# Shaping a nanobody against a Treponema VapC toxin

The target is a VapC family toxin from a type II toxin-antitoxin system of Treponema. The binding site is mostly helical, with hydrophobic and charged side chains, and takes in neighbouring loops and a short stretch of strand.

Target sequence, possibly a single domain of the protein: MNIVLDASAAIEMALNMKHASLFKEICANADCIFAPDIYPSEITNVFWKYRNFSSLDTTICEKGIEYCIELIDDFIHTKLLCNKAYKESIKYRHPVYDMFYLIVAQKYNAKLLTRDKKLAKISAEMNIEVISY

Starting nanobody: QVQLQESGGGLVQAGGSLRLSCTASGRLRGIRVMGWFRQAPGKEREFVATVYWSDGSTDYADSVKGRFTISRDNAKNTVYLQMNSLKPEDTAVYYCAAPFFTLFLREENFDYWGQGTQVTVSS

Co-folded model of the target and the binder:
Amino acid sequence: MNIVLDASAAIEMALNMKHASLFKEICANADCIFAPDIYPSEITNVFWKYRNFSSLDTTICEKGIEYCIELIDDFIHTKLLCNKAYKESIKYRHPVYDMFYLIVAQKYNAKLLTRDKKLAKISAEMNIEVISY
Amino acid sequence: QVQLQESGGGLVQAGGSLRLSCTASGRLRGIRVMGWFRQAPGKEREFVATVYWSDGSTDYADSVKGRFTISRDNAKNTVYLQMNSLKPEDTAVYYCAAPFFTLFLREENFDYWGQGTQVTVSS
Repeated sequence: MNIVLDASAAIEMALNMKHASLFKEICANADCIFAPDIYPSEITNVFWKYRNFSSLDTTICEKGIEYCIELIDDFIHTKLLCNKAYKESIKYRHPVYDMFYLIVAQKYNAKLLTRDKKLAKISAEMNIEVISY
Repeated sequence: QVQLQESGGGLVQAGGSLRLSCTASGRLRGIRVMGWFRQAPGKEREFVATVYWSDGSTDYADSVKGRFTISRDNAKNTVYLQMNSLKPEDTAVYYCAAPFFTLFLREENFDYWGQGTQVTVSS
């Protein structure tokens, strides 16, 4: 099965949070893991926040960034998706950045893995299978 | 989806040496570190050593520092444990293990385990 992995689920796994083992099982058994090419920037910013606001060790943050990026098998160029993302964000009243994840999920017939409840709700409205905890 | 296969265990006299190997196969996505644990009869499984594949950095249990050396061959997806100056208390089943995608290398975070290989050190 194909998976789209968003930053919240990746962070859940990387930091071994409450639902990490469930996401790990799904990712370990996936045929291909996709993400839009904004995902590396989002991951990097999340670890910057952990270092600066939660005092997470900088070496741990650097490894976390590397691990989260390398888990993705294929990054999808968002440059080609901007018009559709804009139209969908208006239709569903949701930020453009998150719509890239849903558009990639539609394109590759993939299940979305996320901790974001709003994104999961919109995913269901778009008939995209979602795994959220 | 990931399989770990140990080899190299056996019987050896105290003071002797053994070299264990562990080869990983299958989908290695998310595997960035591999290591060894051991379990003696009637005792809890304990950490022995780890190695990171990218830079070769290592960590060791205090009880084996200076006697054991972990190394890797990235081309063969294999890690080695060179065990020197073996003592009877090193007698255990040695397990190769790898975590899927974790930053915290505690035993509970290791998801893939080999079948184990017996090491017996006679006095």

Numbering runs sequentially along each chain and follows no antibody scheme. All structures here, and all gains or losses in binding, are computed rather than measured. Each step mutates the current lead, the best design so far, in or beside its binding loops, CDR1, CDR2 and CDR3.

## CDR1 and CDR3 around the target's Leu71

The first step is Arg29Phe + Ser54Thr. In CDR1, Arg29 hydrogen-bonds to the target backbone at Cys27, Ala30 and Asp31, lies against Ile33 and Leu71, and forms a salt bridge with Asp73. In CDR2, Ser54 grazes target Glu66. Predicted affinity is lower, so the starting design stays. No reliable bound structure emerges, but phenylalanine cannot supply arginine's charge or side-chain hydrogen bonds. That is a likely cause, although Ser54Thr may contribute.

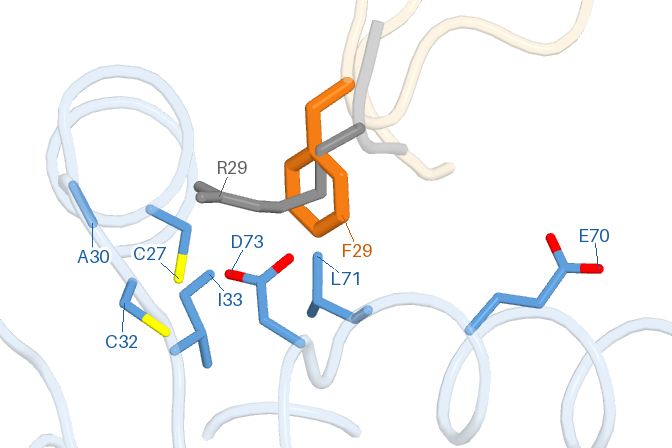
Arg29Phe, with the old side chain in gray, the new one in orange and target residues, including Cys27, Ala30 and Asp73, in blue. These views use one predicted model apiece and draw its polar contacts as dashes; only those that persist from model to model count as bonds in the text.

Phe101Ile changes a CDR3 ring that sits among target Met13, Ala14, Tyr67, Cys68 and Leu71. Predicted binding is improved, and this becomes the current lead. Ile101 keeps only Met13, Tyr67 and Leu71, but other binder residues gain partners: Leu103 makes a backbone-to-backbone hydrogen bond with target Ala14, Phe104 reaches Leu56, and Asp111 pairs with Lys24. A smaller hydrophobic residue may let the whole loop settle, which is why it pays to look beyond the mutated position.

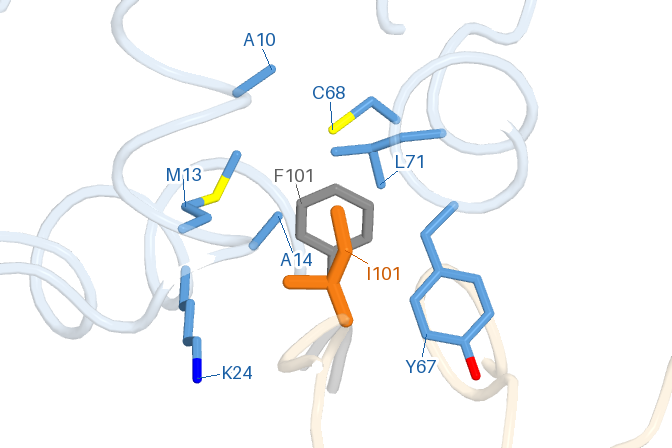
Phe101Ile among target Met13, Ala14, Tyr67, Cys68 and Leu71.

Next door, Phe100Leu replaces a residue that rests on target Lys24, Cys27, Ala28 and Leu71 and hydrogen-bonds to Lys24 through its backbone. The variant is predicted to bind worse and is set aside. Its placement on the target is uncertain, so we can only infer that this patch prefers a broad ring to a smaller, branched side chain.

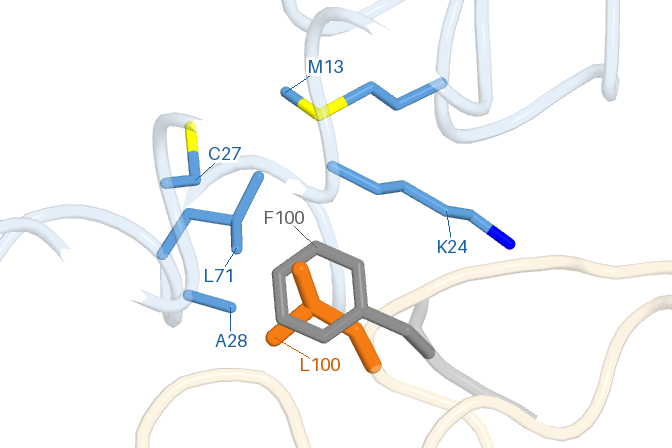
Phe100Leu beside target Lys24, Cys27, Ala28 and Leu71.

Arg27Ser + Phe100Glu changes the same ring along with a CDR1 arginine, which hydrogen-bonds to the target backbone at Asn29 and Ala30 and pairs with Asp31. Predicted affinity is much lower, and both mutations are dropped. There is no trustworthy model of this complex. Placing a charge on a largely nonpolar patch and removing a salt bridge could each be costly.

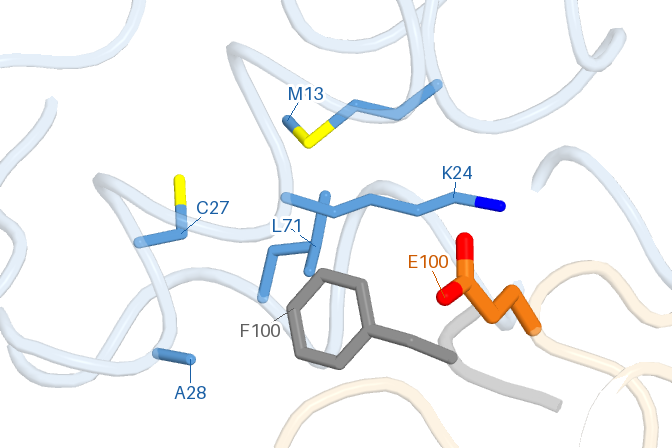
Phe100Glu with target Met13, Lys24, Cys27, Ala28 and Leu71.

Gly30Glu adds a side chain where CDR1 only brushes target Leu71. Predicted binding is sharply reduced, and the glycine stays. Again the bound arrangement is too uncertain to supply contacts. Glutamate may crowd the interface, repel nearby target acids or disturb a loop shape that glycine allows.

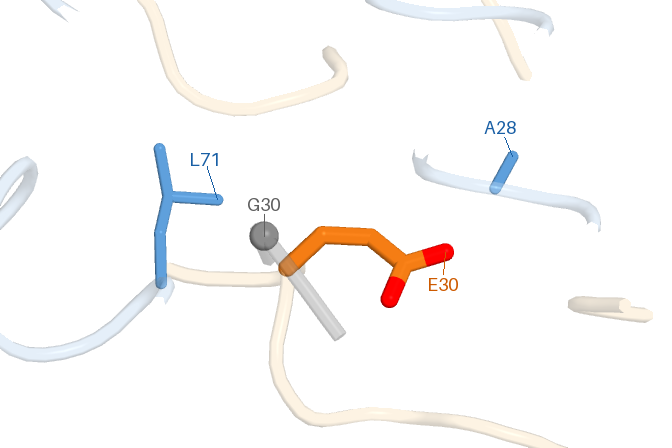
Gly30Glu near target Ala28 and Leu71.

Arg32Trp replaces a CDR1 residue that leans on target Tyr67 and forms a salt bridge with Glu70. This design is predicted to bind better, so Trp32 joins Ile101 in the current lead. The indole lies against target Tyr67 and Leu71. Elsewhere, binder Arg29 packs against Asp73 but loses its bond to Asp31, while Ile101 and Phe104 part from target Tyr67 and Leu56, respectively. Covering nonpolar helix surface appears to be worth more than the salt bridge it replaces.

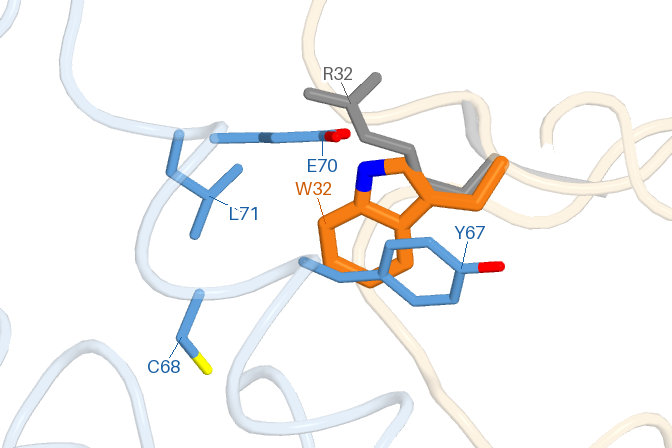
Arg32Trp against target Tyr67, Cys68, Glu70 and Leu71.

## Across the site, between the target's Lys63 and Lys24

Asp55Leu + Tyr112Arg alters two peripheral residues: Asp55 of CDR2 skims target Lys63, and Tyr112 of CDR3 skims Ala28. Predicted affinity is lower, and the current lead stands. Leu55 finds no stable partner, and Arg112 remains marginal. Target Lys24 gains a hydrogen bond to the binder's Ile101 backbone but loses its salt bridge to Asp111. Both mutations make the binder more positive near target lysines, which may explain the loss.

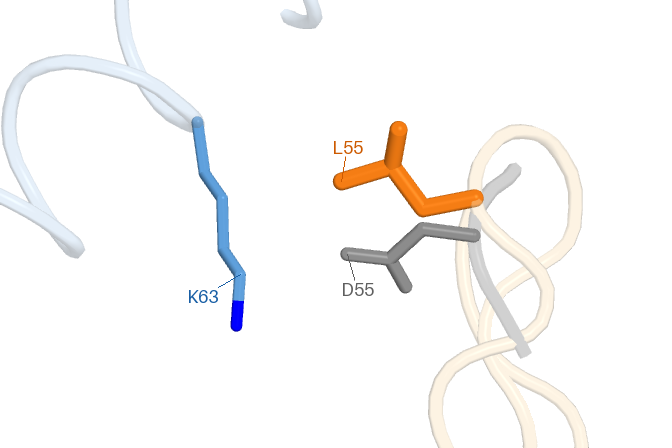
Asp55Leu near target Lys63.

In Tyr52Phe + Asp111Phe, the CDR2 tyrosine starts against target Lys63 and Tyr67, and the CDR3 aspartate is paired with Lys24. The combination is predicted to bind far worse and is discarded. Phe52 hardly reaches its former partners, while Phe111 exchanges the salt bridge for packing against target Lys24, Glu25 and Ala28. Looser contact at 52 or a greasy ring among charges at 111 could be responsible.

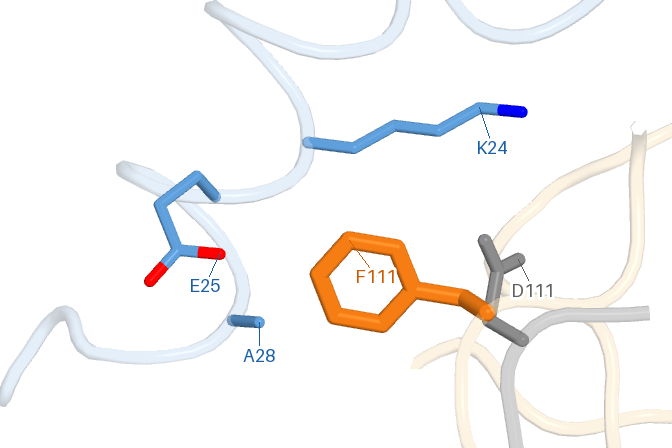
Asp111Phe beside target Lys24, Glu25 and Ala28.

Leu103Phe + Asn109Tyr enlarges two CDR3 residues. Leu103 nestles among target Ala14, Phe47, Ile60, Lys63, Gly64 and Tyr67, with its backbone bonded to that of Ala14, and Asn109 hydrogen-bonds to target Asn16. Predicted binding is greatly reduced, so neither is kept. Phe103 gains target Leu15 but loses Phe47 and the backbone bond, and Tyr109 merely rests on Asn16. Although hydrogen bonds appear elsewhere, the extra bulk seems to spoil a close fit.

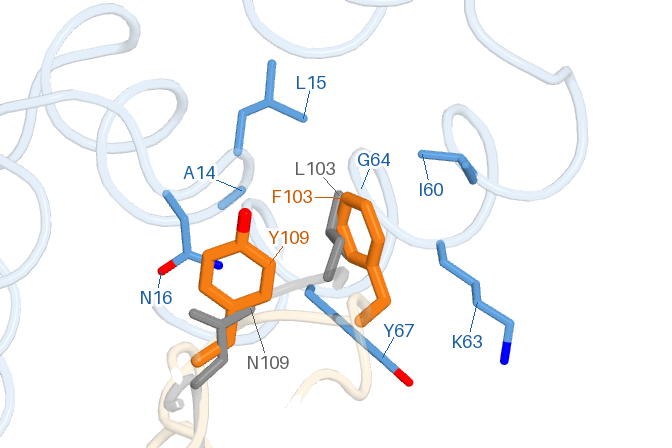
Leu103Phe + Asn109Tyr with target Ala14, Leu15, Asn16, Ile60 and Tyr67.

Arg29Asn + Trp32Met returns to CDR1. Here Arg29 holds target Ile33, Asp73 and the backbone of Cys27 and Ala30, while Trp32 covers Tyr67 and Leu71. The result is much lower predicted affinity, and the current lead is retained. Asn29 instead touches target Leu71 and bonds to the Glu70 backbone, and Met32 keeps only Tyr67. Shifts in CDR3 packing apparently cannot make up for the shorter reach and smaller surface of the new pair.

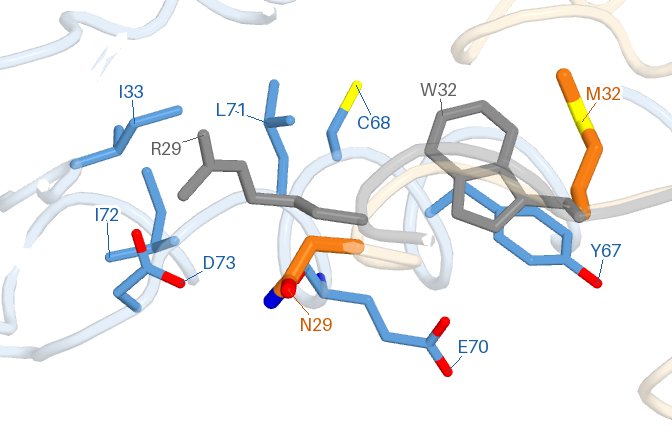
Arg29Asn + Trp32Met near target Ile33, Tyr67, Glu70, Leu71 and Asp73.

Ser57Glu + Thr102Met changes a CDR2 serine that just reaches target Lys63 and a CDR3 threonine that touches Asn16 and hydrogen-bonds to Lys24. This variant is predicted to bind much worse and goes no further. Glu57 does form a salt bridge with Lys63. Met102 still touches Asn16, but target Lys24 loses both the threonine's hydrogen bond and its pairing with binder Asp111. Losing the small polar residue at 102 is a plausible cause, though it is not tested alone.

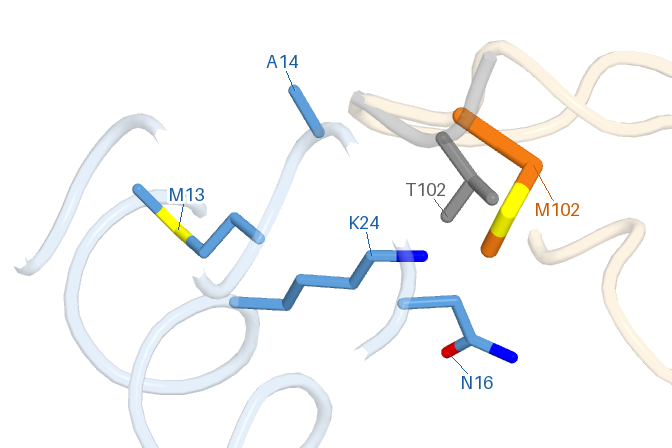
Thr102Met among target Met13, Ala14, Asn16 and Lys24.

Tyr52Leu + Thr102Asn revisits that threonine and the ring lying on target Lys63 and Tyr67. Predicted binding is reduced, leaving the current lead in place. Leu52 makes only glancing contact, binder Trp32 slips off target Leu71, and Asn102 keeps Asn16 without bonding to Lys24. Position 52 may need a larger surface, and polarity alone may not reproduce threonine's geometry.

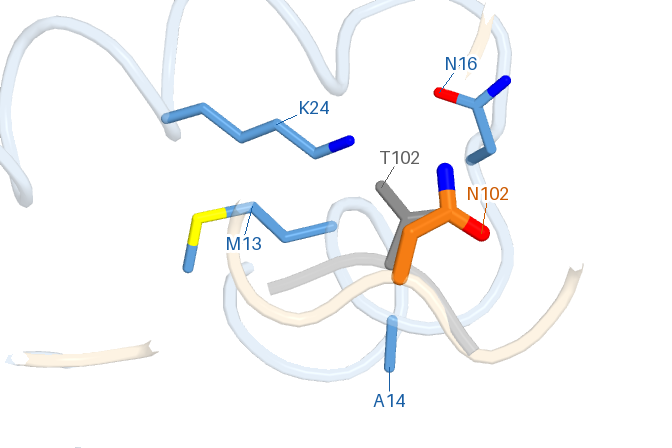
Thr102Asn with target Met13, Ala14, Asn16 and Lys24.

Tyr52Trp + Ser57Asp combines two CDR2 positions, the tyrosine on target Lys63 and Tyr67 and the serine at the edge of Lys63. Predicted affinity is higher, and both enter the current lead. Trp52 keeps both partners, and Asp57 lies against Lys63 and forms a salt bridge with it. Binder Trp32 also reaches target Ala14 and Cys68, and the Ser54 backbone bonds to Tyr67. A large ring and an acid plausibly suit lysine's hydrocarbon stem and charged tip, though their contributions cannot be separated. Some CDR3 contacts disappear, including Asp111's bridge to target Lys24, so that bridge looks dispensable.

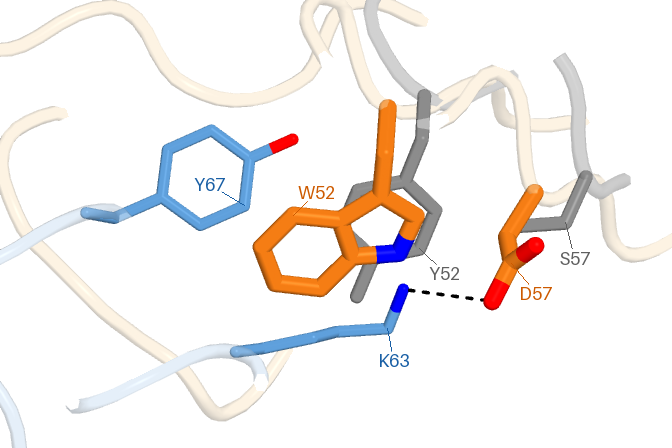
Tyr52Trp + Ser57Asp against target Lys63 and Tyr67.

## The edges of the site, near the target's Asp73, Leu15 and Glu66

Arg29Asn now comes alone, removing the arginine that touches target Ile33 and Leu71, pairs with Asp73 and bonds to the backbone of Cys27 and Ala30. The design is predicted to bind worse, so the arginine remains. Asn29 hydrogen-bonds to Asp73 and the Leu71 backbone, and binder Arg27 takes over the salt bridge. Since that does not compensate, Arg29's reach to the target backbone probably matters as well as its charge.

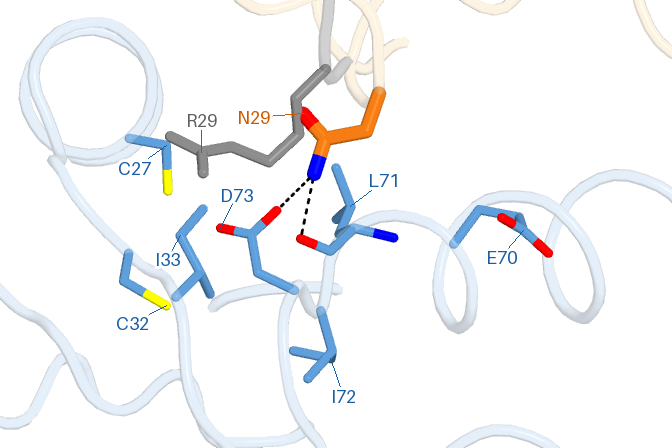
Arg29Asn beside target Cys27, Ile33, Leu71 and Asp73.

Val33Ala + Phe104Ile trims a CDR1 valine with no lasting target contact and a CDR3 ring that rests on target Leu15. Predicted binding is improved, and the pair is carried forward. Ala33 likewise has no steady partner, and Ile104 keeps Leu15. Binder Trp32 gains a backbone hydrogen bond to target Tyr67 while leaving Cys68, Ser54 loses a bond to Glu70, and Asp55 no longer sits close to the like-charged Glu66. The mutated residues' own contacts do not explain the gain, but a small repositioning of the loops might.

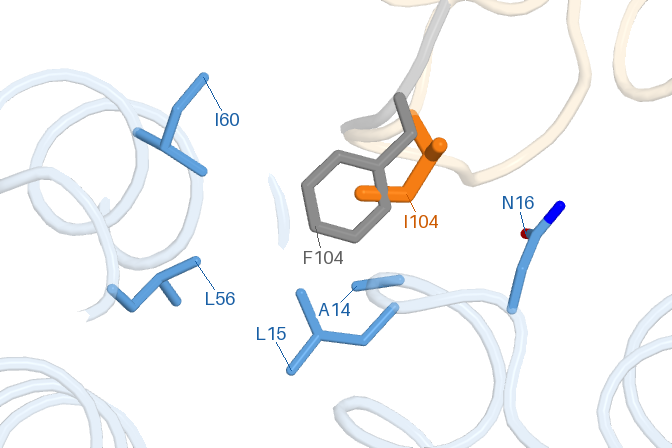
Phe104Ile near target Leu15, Leu56 and Ile60.

Asp55Tyr + Phe100Asn replaces an aspartate now paired with target Lys63 and the ring on Lys24 and Ala28. Predicted affinity is far lower, and neither mutation is adopted. Tyr55 touches target Lys63, Glu66 and Tyr67 and hydrogen-bonds to Glu66 and the Glu62 backbone. Asn100 keeps the backbone bond to Lys24 but none of the packing, and binder Arg29 loses its bond to Ala30. The new contacts seem unable to offset losing the ring, the salt bridge or both.

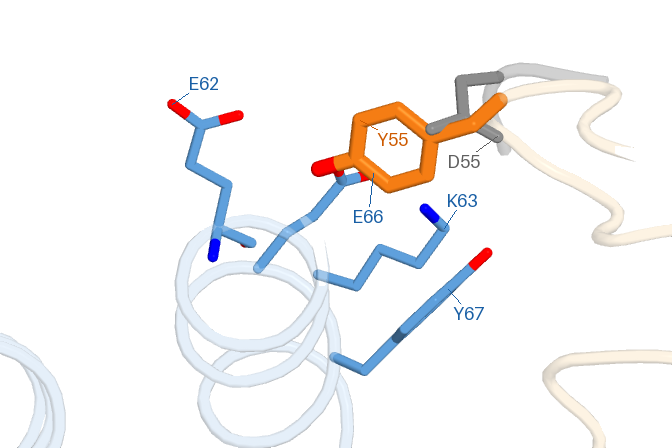
Asp55Tyr with target Glu62, Lys63, Glu66 and Tyr67.

Arg29Thr + Gly30His changes the arginine spanning target Cys27, Ala30, Ile33 and Asp73, together with the glycine beside Leu71. Predicted binding is strongly reduced, and the current lead holds. Thr29 has no stable contact, while His30 lies against target Glu70 and Leu71 and hydrogen-bonds to Glu70. Binder Arg27 and Trp32 also gain hydrogen bonds. Earlier single mutations at 29 and 30 each lowered predicted affinity, so both positions may contribute.

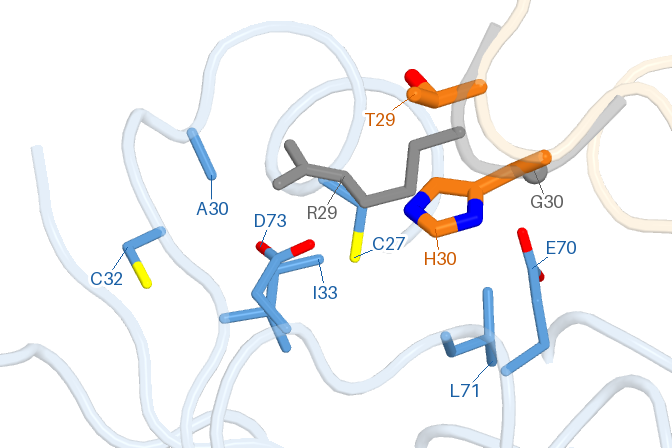
Arg29Thr + Gly30His near target Cys27, Ala30, Glu70, Leu71 and Asp73.

## The whole interface

The best design carries Arg32Trp + Val33Ala + Tyr52Trp + Ser57Asp + Phe101Ile + Phe104Ile. It is predicted to bind far better than the starting nanobody, and its interface is modelled with confidence.

Final sequence: QVQLQESGGGLVQAGGSLRLSCTASGRLRGIWAMGWFRQAPGKEREFVATVWWSDGDTDYADSVKGRFTISRDNAKNTVYLQMNSLKPEDTAVYYCAAPFITLILREENFDYWGQGTQVTVSS

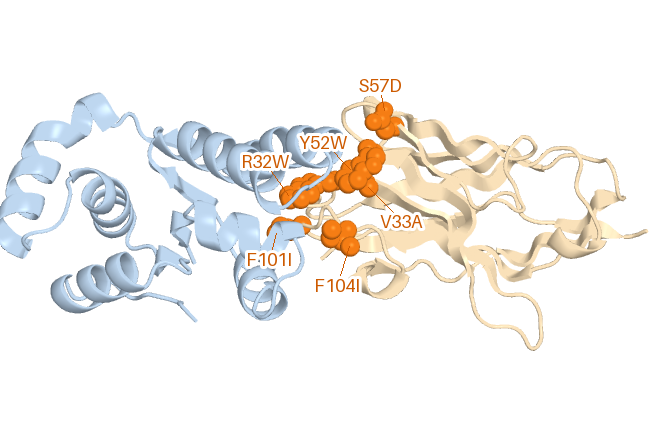
The final complex, with the target in pale blue, the binder in pale orange and side chains that differ from the start as orange spheres.

The predictions favor a CDR3 with carefully sized hydrophobic residues: a ring at 100 against target Lys24 and Ala28, isoleucine at 101 against Met13 and Leu71, and leucine at 103 reaching Phe47. Isoleucine suffices at 104, and the small polar Thr102 and Asn109 hydrogen-bond to target Asn16.

In CDR1 they favor arginine at 29 for the target backbone and Asp73, glycine at 30, and tryptophan at 32 against Tyr67. In CDR2 they favor surrounding target Lys63 with tryptophan at 52 and aspartates at 55 and 57. The evidence is most direct at binder positions 29, 30, 32, 100 and 101, since the others change only in pairs.

The changes to avoid, according to these predictions, are shortening Arg29, adding bulk at 30, removing the ring at 100, and probably enlarging 102, 103 or 109 or removing the acid at 55. New contacts alone are a poor guide on this target, so weigh each mutation against what it displaces across all three loops.